Substitutions in a minibinder against a metalloproteinase inhibitor 1-like protein

The starting design was a 68-residue minibinder that laid its single strand alongside a strand of the target and gathered its three helices around a target helix. The target was metalloproteinase inhibitor 1-like isoform X1 from Sphaerodactylus townsendi. All structures and outcomes here were computed from predicted interfaces, and none was measured.

Target sequence: MGSAEVYGFVAVRLLILTLLANSSAACYCDKRFHKELWKQACVSDFVVQGRFADAVIGQPRWNWARYIFETSEIFKKPESLEWSNSLYTQLQGYNCGYKHEQPFHNLEFVVTGYMAQDIPAINVCSFIKLRKRIPEKQIQDLRAKVDTECNRMPGFFDMLNHGTSIDSKNCAFSGTWQRWR

Starting design: DLEAFLNSLLKIIDAVFNDTDPDDDDDSDYYYHFSDEQKEMIKAFVRALRSQGFSRKQIKRLFRLAVQ

Predicted starting complex, target first:
Amino acid sequence: MGSAEVYGFVAVRLLILTLLANSSAACYCDKRFHKELWKQACVSDFVVQGRFADAVIGQPRWNWARYIFETSEIFKKPESLEWSNSLYTQLQGYNCGYKHEQPFHNLEFVVTGYMAQDIPAINVCSFIKLRKRIPEKQIQDLRAKVDTECNRMPGFFDMLNHGTSIDSKNCAFSGTWQRWR
Amino acid sequence: DLEAFLNSLLKIIDAVFNDTDPDDDDDSDYYYHFSDEQKEMIKAFVRALRSQGFSRKQIKRLFRLAVQ
């Protein structure tokens, strides 16, 4: 192993250790159900279709942002929730926050997420895809199965017993402290 | 989860050599999502190694060894 290769390895090793030690900088996602939208819907708190219209920073929650989301269809929501046109996400500095990089307007998305107490929330691990890129069979299965077939999928009763969506468990901050701006 | 971590790093290496943004449309069941700061740090390291003459394959080997 030549000296240049040794320096290269040491430098890369230090980078890896820095990435692992700075745990607030990485977000681990479980996307097992993203290939079958109706299954993802079963383990999500809500599933909606619409367009991102705007973003508002400086929400009452100091580390959250709010997207104005003009909803065109609700596939699933909590029974008692009056659906609003807002999707919340943590600020990008925490690595699980969703940054919308597509143009606002004109693009329809299907979005899954979780309820952070009483607000609908999304993160980088949520299912967020252009409606036009979703095979129509997946939408048909979602409409047909989300109300009646969830008890037939593995692990569903664990979600019911814990009372939380898998979306909220898909993305974990490994840091414990947040700097207030 | 080290496999998912490594796979995410390997995608960033490919993005540097392909002169593209990393593609997170991969249908991997598990992956790490790096922050913008982390992505730029990783890209800077990959570019530095490339500028010293390391090939894509050599850089990937170094990352695989370093993650173990």

Binder Asp29, Tyr31 and His33 paired backbone to backbone with target Lys31, Cys29 and Cys27. Binder Phe5, Gln38, Met41, Ile42, Phe45, Leu62, Phe63 and their neighbours covered the largely nonpolar helix from target Gly8 to Leu20, while binder Arg61 formed a salt bridge with target Glu5. Each variant was made from the best design so far, called the current lead, and substitutions always refer to the binder.

In this model, Gln38→Ser appeared to leave the binder far better at binding the target. The glutamine, in the second helix, had rested on target Leu19, whereas the serine sat against target Ala25 and hydrogen-bonded to its backbone. Binder Ser35 also bonded to that backbone and binder Phe34 met target Ala26, although binder Asp29 lost a salt bridge to target Lys35. A short hydroxyl side chain probably let this region settle closer. The variant became the current lead.

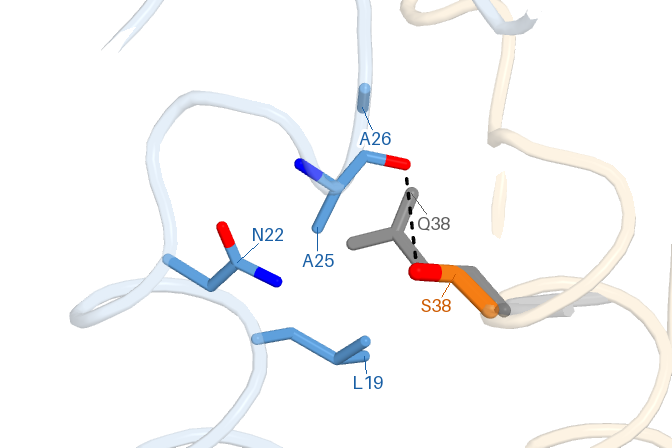
Gln38→Ser, with the old side chain in gray, the new one in orange, and target Leu19, Asn22, Ala25 and Ala26 in blue. Each close-up shows one of several predicted models, with close polar atoms joined by dashes; the text goes by what most predictions agree on, which may be fewer bonds.

For the Phe63→His variant, binding was expected to be far weaker than the current lead's. From the third helix, the phenylalanine had lain against target Val12, Leu15 and Ile16, but histidine only grazed Val12 and Ile16. Its smaller, polar ring was presumably a poor match for this hydrophobic patch. Phe63 was kept.

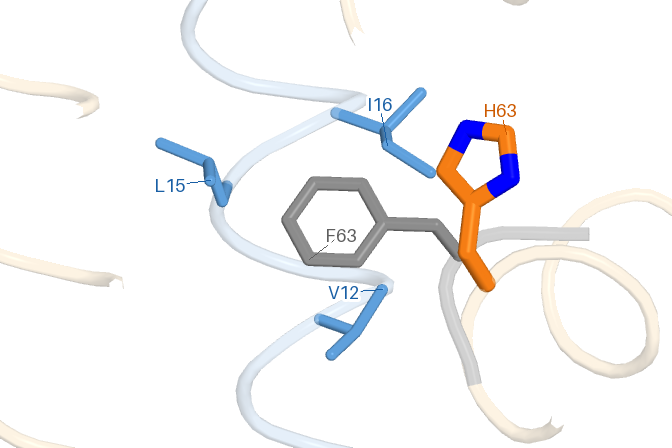
Phe63→His beside target Val12, Leu15 and Ile16.

Edited by Asp26→Phe, Phe45→Thr, Leu65→Lys and Ala66→Gly, the binder was predicted to bind more strongly. Gly66 kept a backbone hydrogen bond to target Arg13 but gave up the alanine's packing against target Phe9, Val12 and Arg13. Lys65 still lay on target Phe9, as lysine's hydrocarbon stem allows, and loop position 26 remained marginal. Thr45 left target Ala11 but held target Leu15, which binder Ile42 now reached too. The contacts did not clearly explain the gain, and all four substitutions were carried forward.

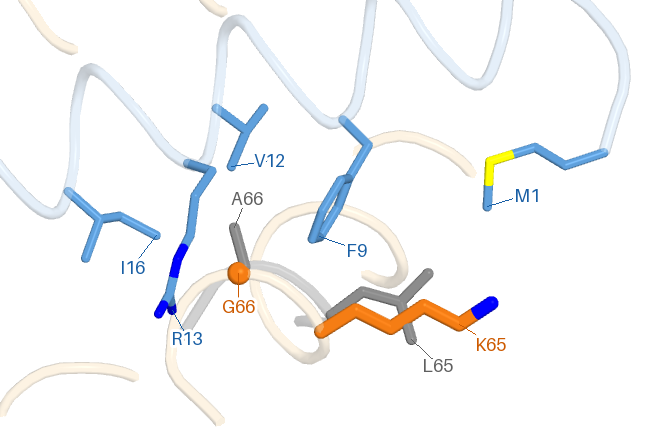
Ala66→Gly and Leu65→Lys near target Phe9, Val12, Arg13 and Ile16.

For the variant with Asp1→Asn, Phe5→Asn, Asp27→Glu and Phe63→Ile, predicted affinity fell sharply, and the binder could no longer be placed reliably. Binder Asp1 had bonded to target Tyr28, Phe5 had covered target Leu19 and Leu20, and Phe63 target Val12 and Leu15. Removing both aromatic rings from the target helix was a plausible cause, though not an isolated one. The variant was dropped.

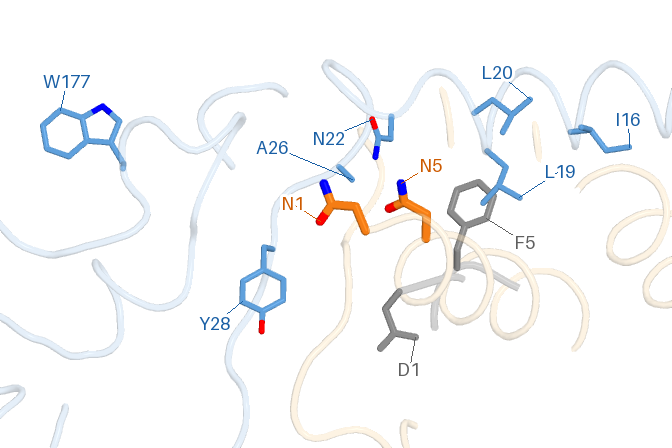
Phe5→Asn and Asp1→Asn with target Ile16, Leu19, Leu20 and Tyr28.

With Leu2→Phe, Asp24→Leu and Leu62→Tyr engineered in, the binder was modelled as a looser partner. Binder positions 2 and 24 made no lasting contact before or after. Tyr62, in the third helix, kept the leucine's contacts with target Gly8 and Phe9 and added Val12. Its bulk or hydroxyl may have suited this nonpolar surface poorly, but the contacts alone did not explain the loss. The current lead stood.

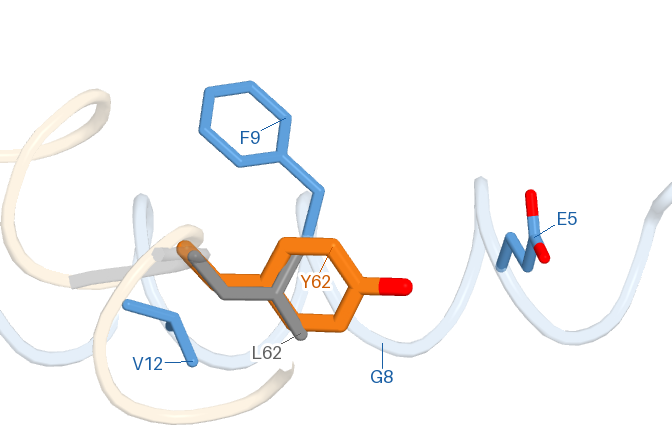
Leu62→Tyr beside target Glu5, Gly8, Phe9 and Val12.

The result for Phe5→Tyr, Tyr32→Phe and Arg61→Lys was diminished predicted affinity. Tyr5, in the first helix, kept target Leu20 but lost Leu19, and Lys61 failed to reproduce the arginine's salt bridge to target Glu5, perhaps for lack of reach. Phe32 still met target Ala26 and Tyr28, while binder Asp36 came near the like-charged target Glu101. None of these conservative substitutions was kept.

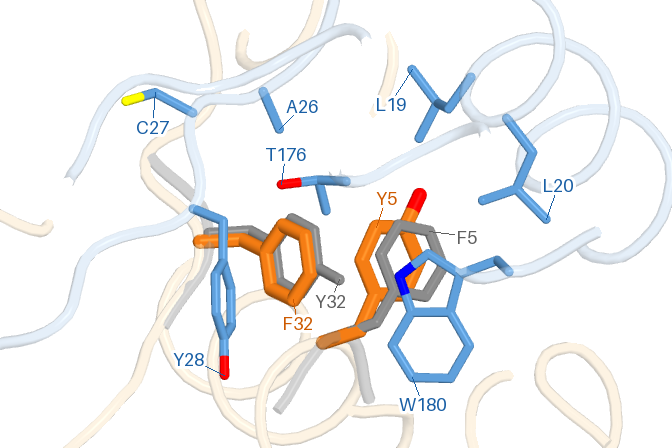
Tyr32→Phe and Phe5→Tyr with target Leu19, Leu20, Ala26 and Tyr28.

In this model, Asp36→Asn, Lys65→Val and Gly66→Phe appeared to make binding far worse. Asn36 lost the salt bridge to target Lys99, and Val65 lost target Phe9. Phe66 pressed on target Phe9, Val12 and Arg13 without the glycine's backbone hydrogen bond. Binder Arg61 also parted from target Glu5, suggesting that the large ring had displaced the third helix. The variant was set aside.

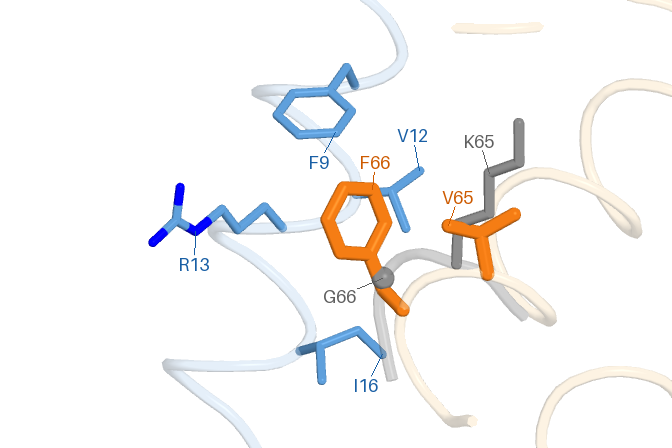
Gly66→Phe and Lys65→Val near target Phe9, Val12, Arg13 and Ile16.

For the variant with Leu9→Ile, Asp24→Gln, Ser38→Tyr and Phe63→His, binding was expected to be much weaker, and no dependable complex emerged. Binder positions 9 and 24 had made little or no contact. His63 had already been costly alone, and tyrosine probably could not fit where Ser38 met the backbone of target Ala25. The current lead was unchanged.

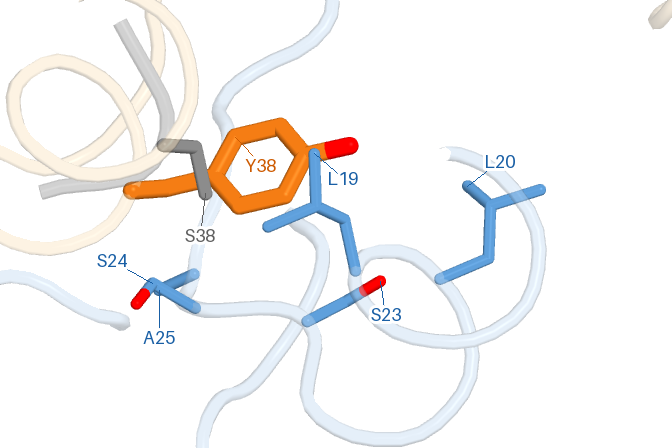
Ser38→Tyr with target Leu19, Leu20, Ser23, Ser24 and Ala25.

Edited by Asp25→Trp, Asp29→Gln, Tyr32→Phe and Leu62→Val, the binder was predicted to bind much less strongly. In the loop before the strand, Trp25 lost a salt bridge to target Lys129, and Gln29 kept its backbone pairing with target Lys31 but not Arg32. Phe32 added target Trp177, Val62 traded target Gly8 for Val12, and binder Arg61 lost target Glu5. Removing acids beside basic target residues may have contributed. The variant was discarded.

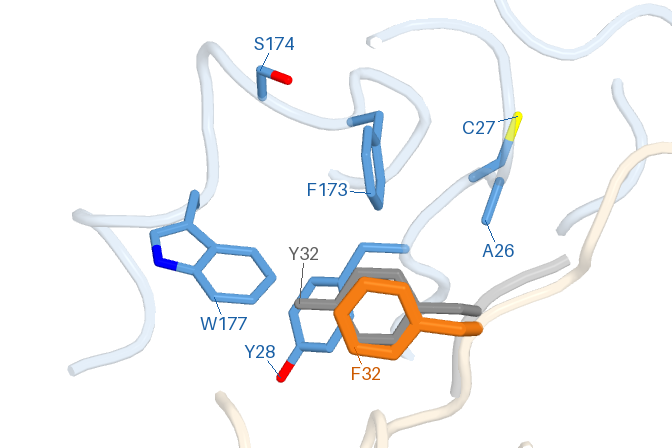
Tyr32→Phe with target Ala26, Tyr28, Phe173 and Trp177.

For the Tyr30→Trp variant, computed affinity fell steeply. This strand tyrosine had lain across target Tyr28, Asp30 and Arg32 and hydrogen-bonded to the arginine, whereas tryptophan touched only target Cys29 and Asp30. The site seemed to favor a ring tipped with a hydroxyl over a larger aromatic surface. Tyr30 stayed.

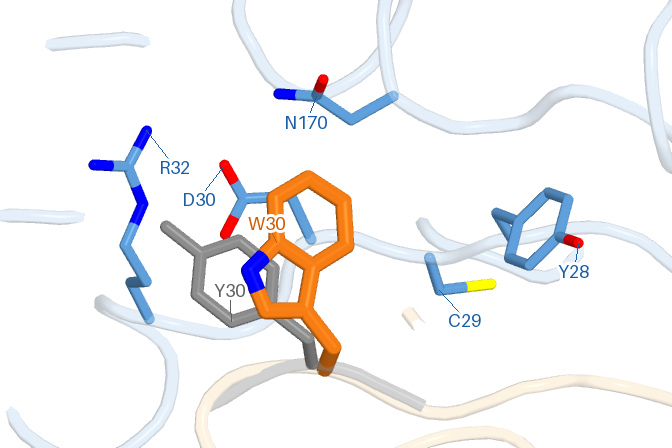
Tyr30→Trp beside target Tyr28, Cys29, Asp30 and Arg32.

With Leu2→Asp, Asp27→Glu and Asp29→Trp built in, the binder was modelled as a much looser partner. Binder position 2 stayed out of contact, and Glu27 gained a salt bridge to target Lys35. Trp29, however, leaned on target Asp30 and lost the backbone pairing with target Lys31 and Arg32, while binder Tyr30 lost its hold on target Asp30 and Arg32. Fraying at the start of the strand likely outweighed the new contacts, and the variant was dropped.

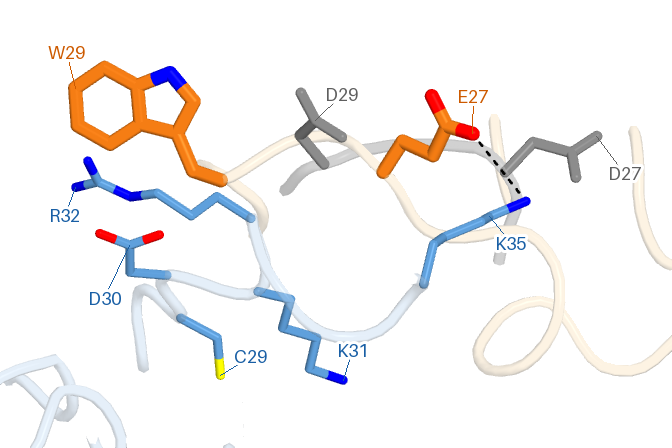
Asp29→Trp and Asp27→Glu near target Asp30, Lys31, Arg32 and Lys35.

The result for Leu9→Phe, His33→Phe, Ser38→Gly and Ile42→Ala was greatly diminished predicted affinity. The binder's new Phe9 reached target Leu15, Ile16 and Leu19, and Phe33 kept its backbone pairing with target Cys27. But Gly38 lost the hydrogen bond to target Ala25, and Ala42 largely vacated the isoleucine's place on target Leu15 and Leu19. Trimming the second helix probably cost more than the new rings supplied. The current lead stood.

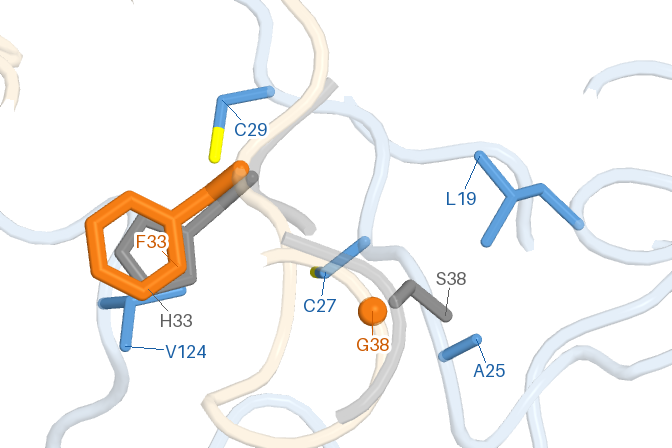
His33→Phe and Ser38→Gly with target Leu19, Ala25, Cys27, Cys29 and Val124.

In this model, Asp27→Glu alone appeared to leave the binder no better or worse at binding. The aspartate had only brushed target Lys35, and the glutamate made a backbone hydrogen bond to it. This loop position seemed to accept either acid, which pointed to other substitutions as the trouble in the earlier Glu27 variants. Asp27 was retained.

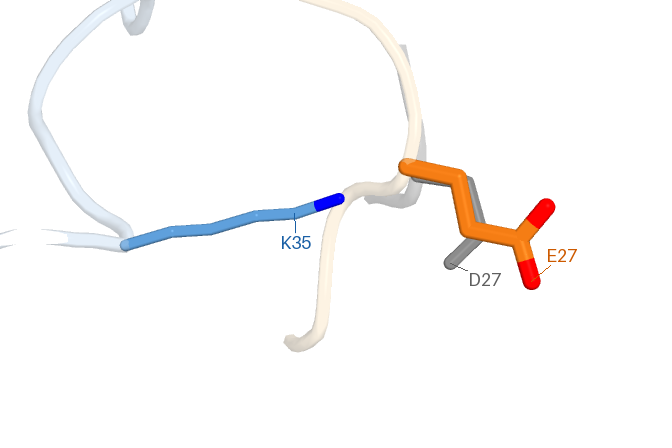
Asp27→Glu beside target Lys35.

For the variant with Tyr32→Phe alone, binding was expected to be weaker than the current lead's. The ring still sat on target Ala26 and Tyr28 and also reached target Trp180. The tyrosine's hydroxyl therefore seemed to matter, although no contact showed why. Tyr32 was kept.

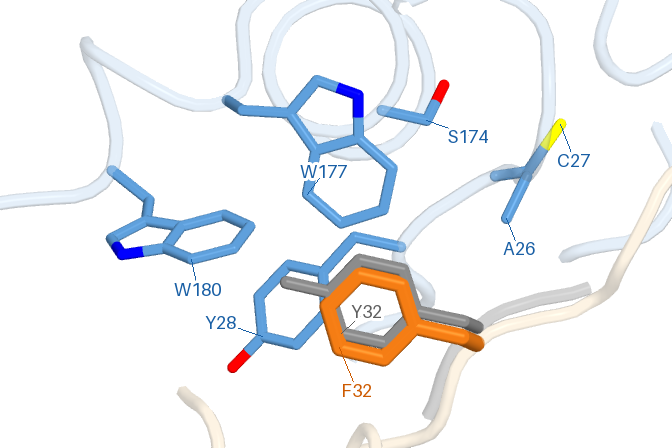
Tyr32→Phe with target Ala26, Tyr28, Trp177 and Trp180.

Edited by Lys11→Asn, Asp24→Tyr and Leu49→Gln, the binder was predicted to bind more strongly. Leu49, in the second helix, had only skimmed target Gly8 and Val12, while the glutamine hydrogen-bonded to the backbone of Gly8. Glycine leaves its backbone accessible, which may suit an amide partner. Asn11 made no lasting contact and Tyr24 only grazed target Lys31, so Gln49 offered the most visible explanation, but it was not tested alone. All three entered the current lead.

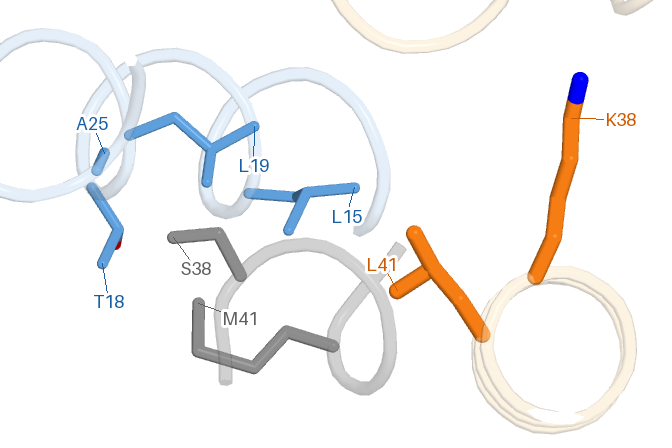
Met41→Leu and Ser38→Lys, from a separate variant laid onto the earlier design's pose, with target Leu15, Thr18, Leu19 and Ala25.

That last step was preceded by one other variant, made from the lead as it stood before those three substitutions. With Tyr32→Met, Ser38→Lys, Met41→Leu and Ile42→Glu, predicted affinity fell sharply, and no trustworthy placement was found. Binder Tyr32 had rested on target Ala26 and Tyr28, Met41 on target Leu15 and Thr18, and Ile42 on target Leu15 and Leu19. A charge facing those leucines and a long lysine in the serine's place were both likely liabilities. None was kept, so the Leu49→Gln variant was built without them.

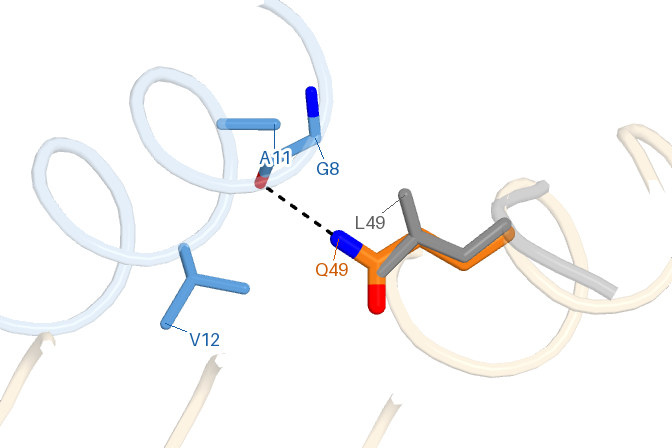
Leu49→Gln beside target Gly8, Ala11 and Val12.

With Tyr31→Phe, Asp36→Ser, Phe54→Leu and Leu62→Phe engineered into the Gln49 lead, the binder was modelled as a looser partner. Phe31 kept its backbone pairing with target Cys29 but lost the tyrosine's packing against target Cys29 and Lys31. Leu54 no longer reached target Glu5, and Ser36 gave up a faint contact with target Lys99. Phe62 spread further, onto target Glu5 and Val12, apparently without making up the difference. The variant was set aside.

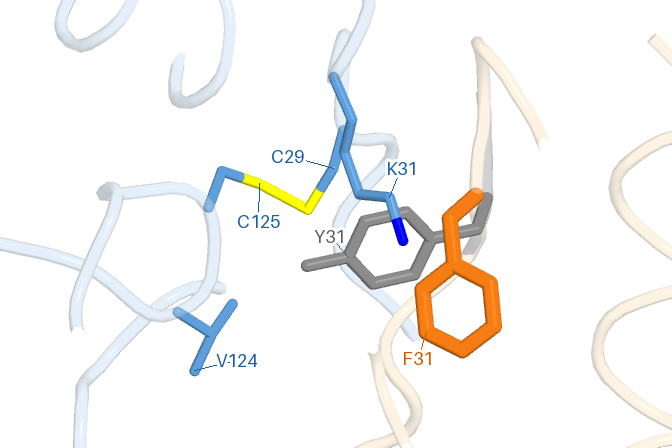
Tyr31→Phe with target Cys29, Lys31, Val124 and Cys125.

The result for Ala4→Thr, Tyr32→Phe, Phe34→Trp and Lys65→Tyr was diminished predicted affinity. Thr4 remained at the fringe of target Tyr28, and Tyr65 stayed on target Phe9. Trp34 extended from target Ala26 onto Ala25 and Leu19, while binder Phe5 shifted from target Leu19 to Ile16, possibly crowded out. Phe32, already unfavorable alone, could also have accounted for the loss. The current lead was retained.

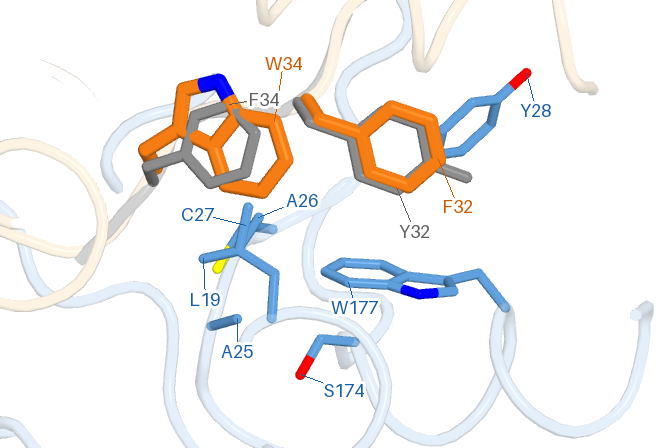
Tyr32→Phe and Phe34→Trp with target Leu19, Ala25, Ala26, Tyr28 and Trp177.

The best design overall carried Lys11→Asn, Asp24→Tyr, Asp26→Phe, Gln38→Ser, Phe45→Thr, Leu49→Gln, Leu65→Lys and Ala66→Gly. It was predicted to bind far better than the starting design, with a confidently modelled interface.

Final design: DLEAFLNSLLNIIDAVFNDTDPDYDFDSDYYYHFSDESKEMIKATVRAQRSQGFSRKQIKRLFRKGVQ

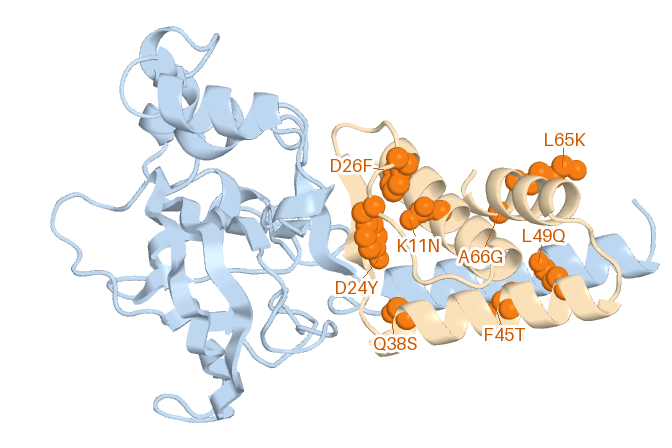
The whole final complex, with the target in pale blue, the binder in pale orange, and side chains that differ from the start as orange spheres.

Along the target strand, the predictions favored intact backbone pairing from binder Asp29 to Ser35, with tyrosine at binder positions 30 and 32 and, less certainly, 31. The clearest gain came from serine at binder position 38, small and able to bond to the backbone of target Ala25. Against the target helix, they favored hydrophobic side chains at binder Phe5, Met41, Ile42, Leu62 and especially Phe63, edged by Arg61 at target Glu5, Gln49 at target Gly8 and Gly66 at target Arg13. Of that group, only Phe63 was tested alone.

The predictions argued against polar or charged replacements for those hydrophobic residues, tryptophan at binder position 30 and phenylalanine at 32. Combined variants also cast doubt on bulky side chains at binder positions 29, 38, 62 and 66. Larger rings often touched more of the target without improving predicted binding, so close fit and preserved hydrogen bonds appeared to be the better guide.